Nanobody design against pseudoazurin

Target, pseudoazurin from Pseudomonadota: MVFSPMVVHINPGDSVHFVATDKGHGIAQIDGMLPKGATPIAGADNVDHTIKFTKQGVYGYQCIAHYGMGMVGLIVVGKPVNEAEAKQAMNSAPFFAKNRLEKAFAQLNK

Starting nanobody, numbered sequentially along the chain: QVQLQESGGGLVQAGGSLRLSCAASGTDSSFDVVGWYRQAPGKERELVAGINSKYKTHYADSVKSRFTISRDNAKNTVYLQMNSLKPEDTAVYYCAAEFDDDDDELYWGQGTQVTVSS

Co-folded model of the target and the binder:
């Protein structure tokens, strides 16, 4: 159970299309992993979603049903202006999710 | 093909101990993160214990101090030592792992039954 690709880089004003490939994969914002003033990510299960992103920064999101098994992703819009805050928020993530988020944030710094 | 094979499950009386093993095959890569989930009838699968490549561990509150996870990278194997077993520990135990390679997949074993009788 993974989001593919796990890390997506886009420009402000671009959209991401979330494809529902399997049953039961609603999406939600990971608490604390969004830029100040940004709209939290939300999407019902079993339905494709297209979400436009305008605020720069790192958005961490999860599968509602599978967060505890590490089903997470990052969307980086322009510059990762809130990276420090987002990294701090990952400390509350379930063990497998935290491991994947650590790898995702390391990818940003390379 | 990557495969995870659990072993060491069985029937044990309350207060007893079991040691579960999970061996990986079909890959030359070491575990990145690996752990044990369990699922009792009518309940959701829950994380019991995990260990990452830096040997940091995590335990569910319900098993803390009674269970110990360890890994042997040379054998590509992870262990769960379960002491002071209680009837509420009865479940199918699943090994789950990601490997230190380009593949982000989470692999699952087929499970091993643990039954703790009063």
């Amino acid at each position: 159970m993974v989001f593919s690709p796990m890390v997506v880089h886009i420009n402000p004003g671009d959209s991401v299309h979330f494809v529902a490939t399997d049953k039961g994969h609603g999406i939600a914002q990971i608490d604390g992993m969004l830029p100040k003033g940004a709209t939290p990510i939300a999407g019902a299960d079993n339905v494709d979603h297209t979400i436009k992103f305008t605020k720069q920064g790192v958005y961490g999101y999860q599968c509602i049903a599978h967060y505890g098994m590490g089903m997470v992703g990052l969307i980086v819009v322009g510059k990762p202006v809130n990276e420090a805050e987002a990294k701090q928020a990952m400390n509350s993530a379930p063990f497998f999710a935290k491991n994947r988020l650590e790898k995702a944030f390391a990818q940003l710094n390379k | 093909q990557v495969q995870l094979q659990e072993s060491g499950g069985g029937l044990v009386q309350a207060g007893g101990s079991l040691r579960l093993s999970c061996a990986a095959s079909g890959t030359d890569s070491s575990f990145d993160v690996v752990g044990w989930y369990r699922q009792a009838p009518g309940k959701e699968r829950e994380l019991v214990a995990g260990i990452n490549s830096k040997y940091k561990t995590h335990y569910a509150d319900s098993v803390k101090s009674r269970f110990t996870i360890s890994r042997d990278n040379a054998k590509n194997t992870v262990y769960l030592q379960m002491n002071s077993l209680k009837p509420e520990d009865t479940a199918v135990y699943y090994c789950a792992a990601e490997f230190d390679d380009d593949d982000d997949e989470l692999y699952w074993g087929q499970g091993t039954q643990v039954t703790v009788s009063s």

All structures and effects on binding described here are computational predictions, not measurements.

Variant 1. The binder's N52, in CDR2, rests against target F95. What does N52Q do? Prediction: It is less likely to bind, by the model, and cannot be placed reliably on the target. Glutamine keeps the amide but adds a carbon, so the space beside F95 may favor a short side chain. The starting design remains the current lead.

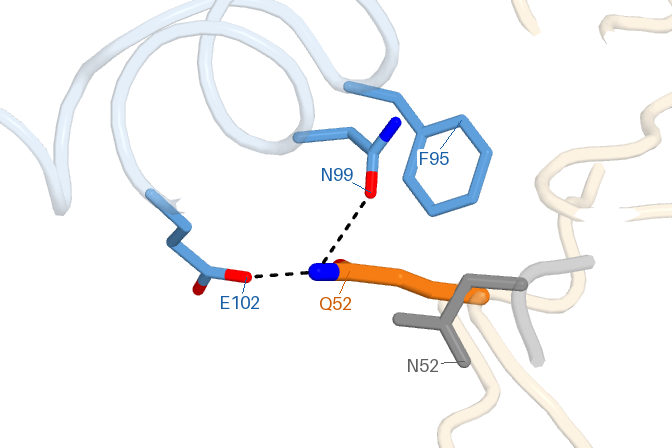
N52Q near target F95, N99 and E102, with the old side chain gray, the new one orange and target residues blue. These views use one predicted model apiece and draw its polar contacts as dashes; the text counts only contacts that most of the models share.

Variant 2. Binder D32, in CDR1, hydrogen-bonds to target N99 and forms a salt bridge with target K103, while E105, in CDR3, grazes target M1, V2 and R100. How do D32S and E105T fare together? Prediction: They score level with the current lead and are not kept. Serine hydrogen-bonds to both N99 and K103, perhaps compensating for the salt bridge, and threonine stays peripheral.

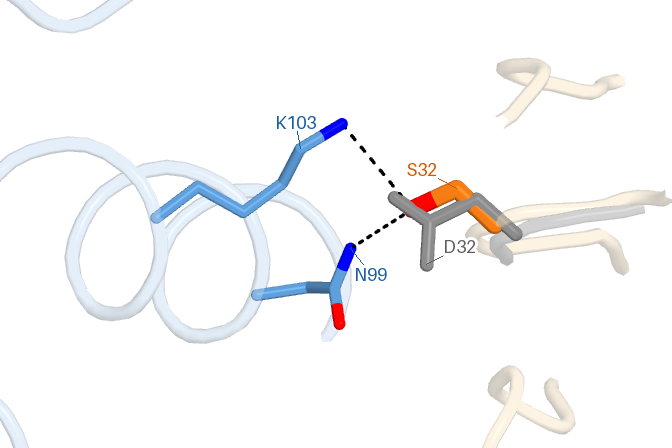
D32S with target N99 and K103.

Variant 3. Binder E98, in CDR3, lies against target R100 and forms salt bridges with it and target K103. What follows from E98V? Prediction: The substitution is expected to enhance affinity, and this becomes the current lead. Valine only brushes R100. Binder D32 loses its salt bridge, while the backbone of binder D101 gains a hydrogen bond to K103. The contacts do not readily explain the gain, though a small nonpolar residue may be easier to bury here than a carboxylate.

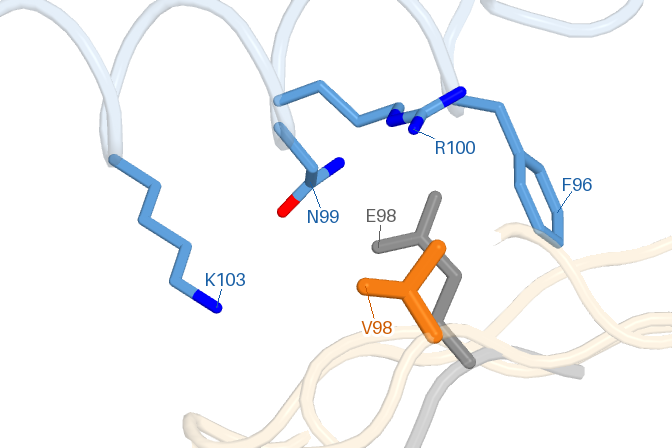
E98V among target F96, N99, R100 and K103.

Variant 4. In the binder's CDR3, D104 has a backbone hydrogen bond to target R100 and a salt bridge with target K103, and L106 touches target F96. What happens with D104E and L106I? Prediction: The pair scores above the current lead and replaces it. E104 lies against target M6 and hydrogen-bonds to its backbone, I106 meets target V2, G70 and R100, and binder V98 now reaches F96. The loop's backbone bonds to K103 and R100 now come from binder D100 and D103. Broader coverage of the target may explain the gain, which this variant cannot assign to either substitution.

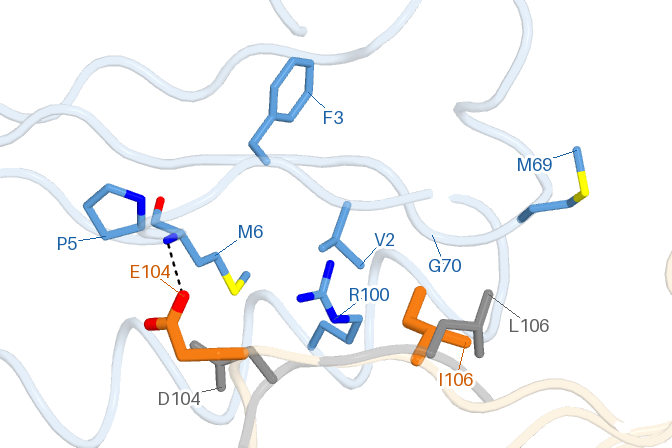
D104E and L106I with target V2, F3, P5, M6, M69, G70 and R100.

Variant 5. At the base of the binder's CDR3, A96 sits against target F96 and A97 skims it. What is the effect of A96E with A97V? Prediction: Binding is much less likely, by the model, and no dependable complex emerges, so both are dropped. A larger, charged residue pressed against an aromatic ring is a plausible cause, although A97V could contribute.

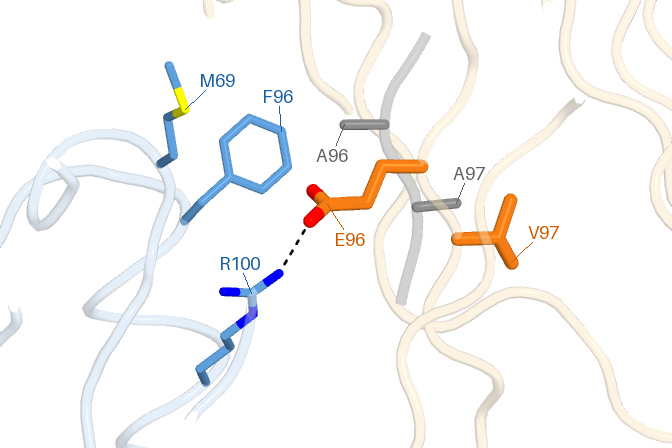
A96E and A97V near target M69, F96 and R100.

Variant 6. Binder V34, in CDR1, has only a glancing contact with target F96. How does V34Q compare? Prediction: It scores below the current lead and is discarded. Glutamine's contact is just as faint, but CDR3 rearranges its backbone hydrogen bonds, and binder D103 loses its hold on target R100 and K103. Position 34 usually faces a nanobody's core, so a polar residue may disturb the support for the loops.

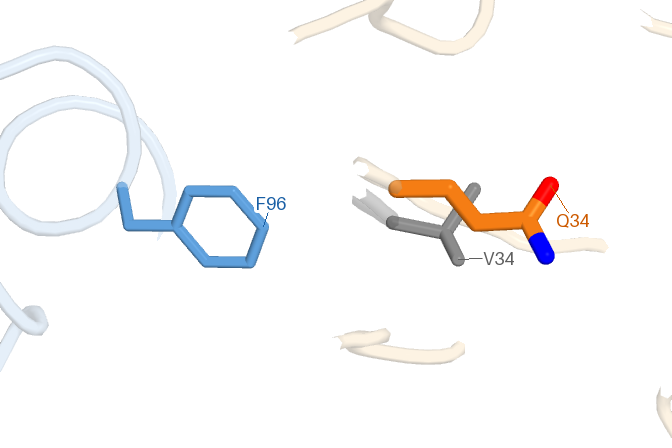
V34Q beside target F96.

Variant 7. In the current lead, binder D32 leans on target K103, while binder N52 touches target F95 and hydrogen-bonds to target N99. What do D32T and N52R do? Prediction: They are expected to reduce affinity sharply, with no trustworthy binding geometry, and neither is kept. The result fits variant 1 in suggesting that long side chains suit position 52 poorly, but the role of D32T is unresolved.

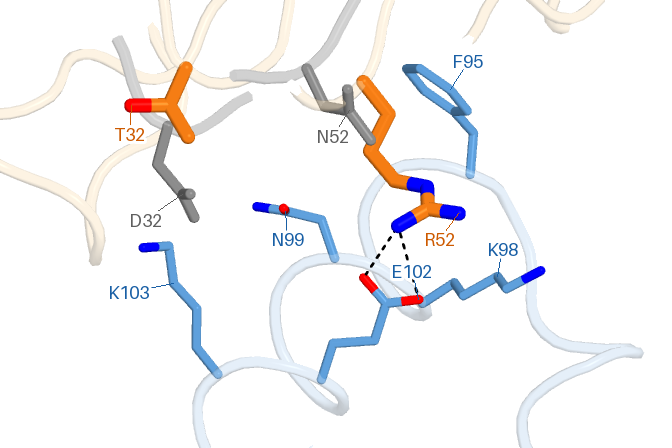
N52R and D32T with target F95, K98, N99, E102 and K103.

Variant 8. Binder K56, in CDR2, sits near the like charge of target K98. What comes of K56I? Prediction: Predicted binding is essentially unchanged, and K56 stays. Isoleucine removes the charge and just reaches target F95. Any repulsion between the flexible lysines was probably small.

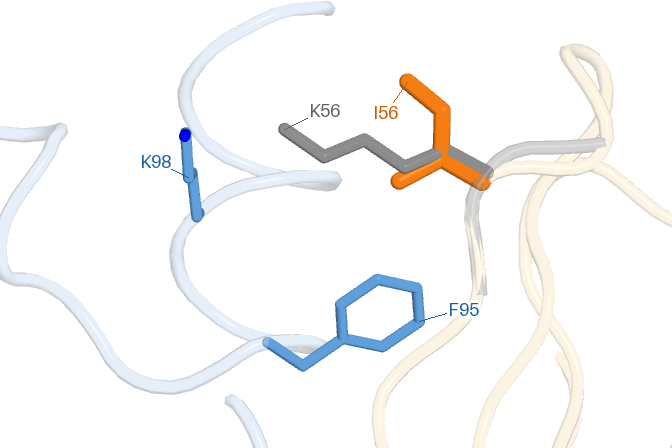
K56I near target F95 and K98.

Variant 9. Binder H58, in CDR2, contacts target F95. Binder D103, in CDR3, lies along target K103, hydrogen-bonds to target Q107 and bonds through its backbone to target R100. How do H58K and D103I fare? Prediction: Predicted binding is improved, making this the current lead. K58 still contacts F95, and I103 keeps the backbone bond and the K103 contact while giving up the Q107 bond. Isoleucine may suit the hydrocarbon stem of K103, but the two substitutions are not separated here.

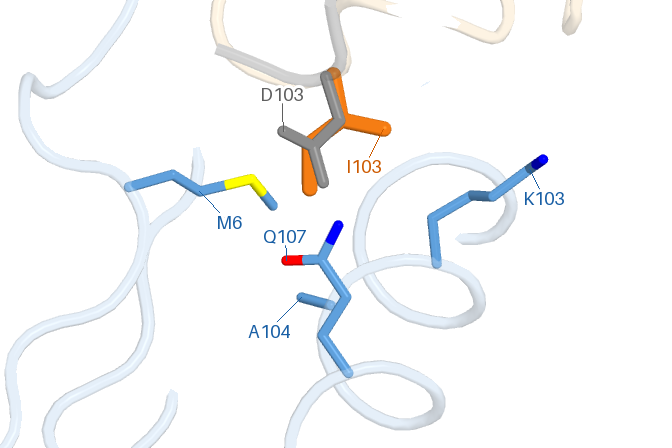
D103I among target M6, K103, A104 and Q107.

Variant 10. Binder A96 touches target F96, and binder E104 lies over target P5 and M6, hydrogen-bonding to the M6 backbone. What happens with A96R and E104R? Prediction: The variant scores far below the current lead, yields no reliable arrangement and is set aside. As in variant 5, a large charged residue may crowd F96. Arginine at 104 could also lose the M6 bond and repel target R100 and K103, so either substitution may be responsible.

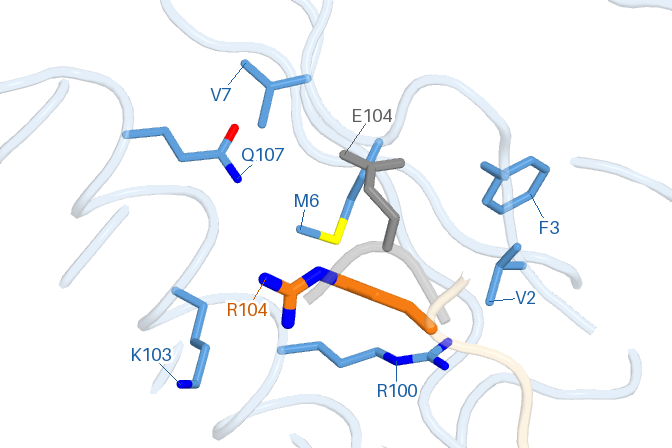
E104R with target V2, F3, M6, V7, R100, K103 and Q107.

Variant 11. Binder V33, in CDR1, nestles against target F95, F96 and N99. What does V33T do? Prediction: The model finds it about as likely to bind, and valine is retained. Threonine has nearly the same branched shape and keeps all these contacts, suggesting that the site accepts a hydroxyl if the fit is preserved.

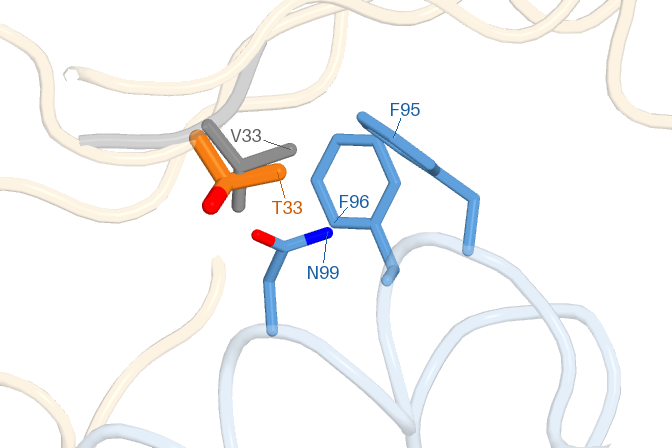
V33T with target F95, F96 and N99.

Variant 12. Binder D100, in CDR3, now only brushes target K103. What is the effect of D100S? Prediction: No real change in affinity is expected, and the current lead stands. Serine makes no lasting contact with the target, so the aspartate's charge probably adds little.

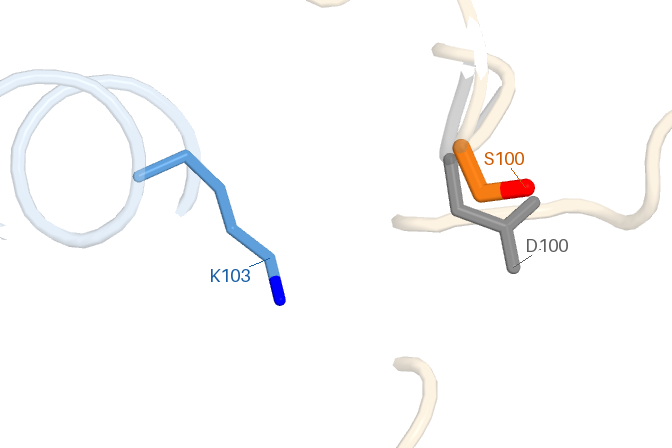
D100S near target K103.

Variant 13. Binder V34 grazes target F96, and binder Y55, in CDR2, has no consistent contact with the target. How do V34M and Y55G compare? Prediction: They score about the same as the current lead and are not adopted. Methionine also grazes F96, glycine stays clear, and binder D100 gains a salt bridge with target K103. Alongside variant 6, this suggests that nonpolar character matters more than size at position 34.

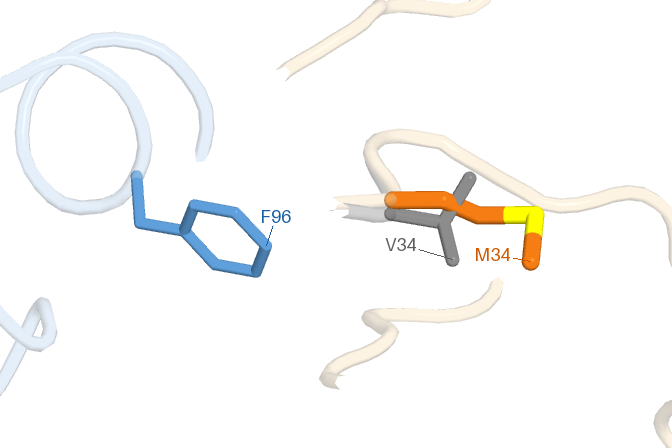
V34M beside target F96.

Variant 14. Binder D32 now rests on target K103 and forms a salt bridge with it, while binder K58 touches target F95. What follows from D32S with the reversion K58H? Prediction: Predicted binding holds steady, and neither is carried forward. S32 hydrogen-bonds to target N99 as binder N52 loses its own bond there, binder D100 pairs with K103, and H58 keeps the F95 contact. These polar partners seem interchangeable. The result also hints that D103I mattered more in variant 9, without proving it.

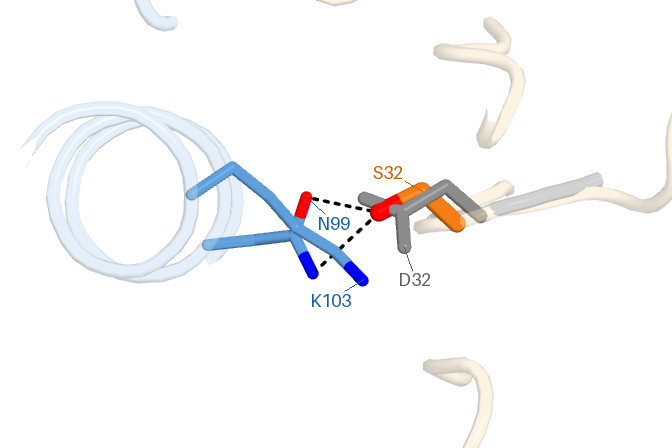
D32S with target N99 and K103.

Variant 15. Binder I106 fits against target V2, G70 and R100. What does the reversion I106L do? Prediction: It is expected to reduce affinity, so isoleucine stays. Leucine trades those contacts for target F96, which binder V98 stops touching, although binder I103 gains contact with target Q107. The two isomers differ in branching, so shape is the likely cause. This single substitution supports a role for L106I in variant 4.

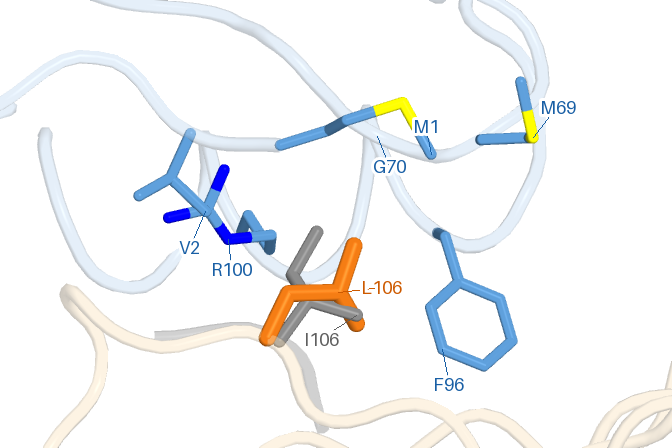
I106L among target M1, V2, M69, G70, F96 and R100.

Variant 16. Binder A97 lightly touches target F96. How does A97L fare? Prediction: It scores on a par with the current lead and is not kept. Leucine has no stable contact with the target and probably points away. Binder N52 and I103 gain contacts with target N99 and Q107, respectively, while binder D32 loses its salt bridge. Tolerance of bulk at 97 makes A96E the likelier cause in variant 5.

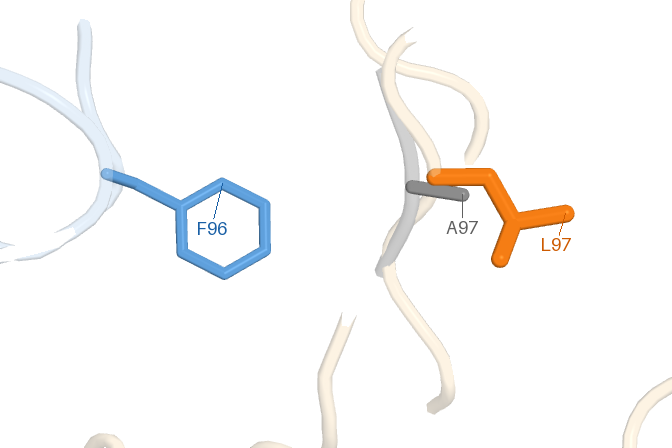
A97L near target F96.

The best design is variant 9, carrying H58K, E98V, D103I, D104E and L106I. It is far more likely to bind than the starting design, by the model, although confidence in its interface is moderate.

Final sequence: QVQLQESGGGLVQAGGSLRLSCAASGTDSSFDVVGWYRQAPGKERELVAGINSKYKTKYADSVKSRFTISRDNAKNTVYLQMNSLKPEDTAVYYCAAVFDDDIEEIYWGQGTQVTVSS

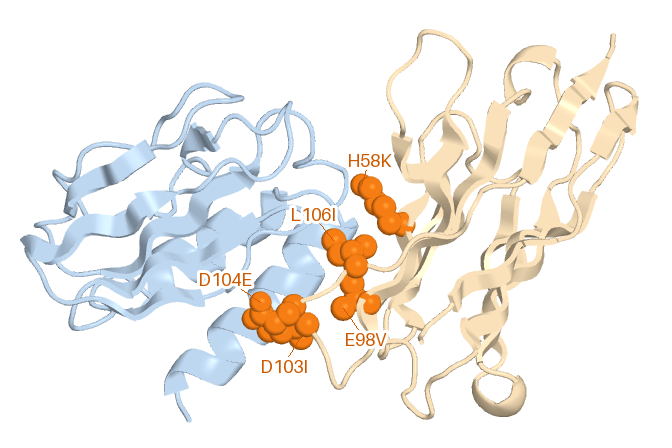
The final complex, with the target pale blue, the binder pale orange and side chains that differ from the start as orange spheres.

The predictions favor a close, largely nonpolar fit around the target's helical F95 and F96 and its loop residue M69. Binder V33, N52 and K58 cover F95, while V33, Y37, L47, A96 and V98 surround F96. Framework residues Y37, R45 and W108, never varied, meet M69, and Y37 also hydrogen-bonds to the backbone of target G68. In CDR3, the model prefers valine at 98 and isoleucine at 106. The favored loop also lays I103 along target K103 and E104 against target M6, though neither substitution was tried alone.

Although target R100 and K103 are positively charged, the predictions reward snug contact with them more than salt bridges. They leave latitude at binder positions 56, 97 and 100, and accept threonine at 33. They argue against lengthening binder residue 52, placing polar glutamine at 34, restoring leucine at 106 and, on the evidence of paired substitutions, putting a large charged side chain at 96.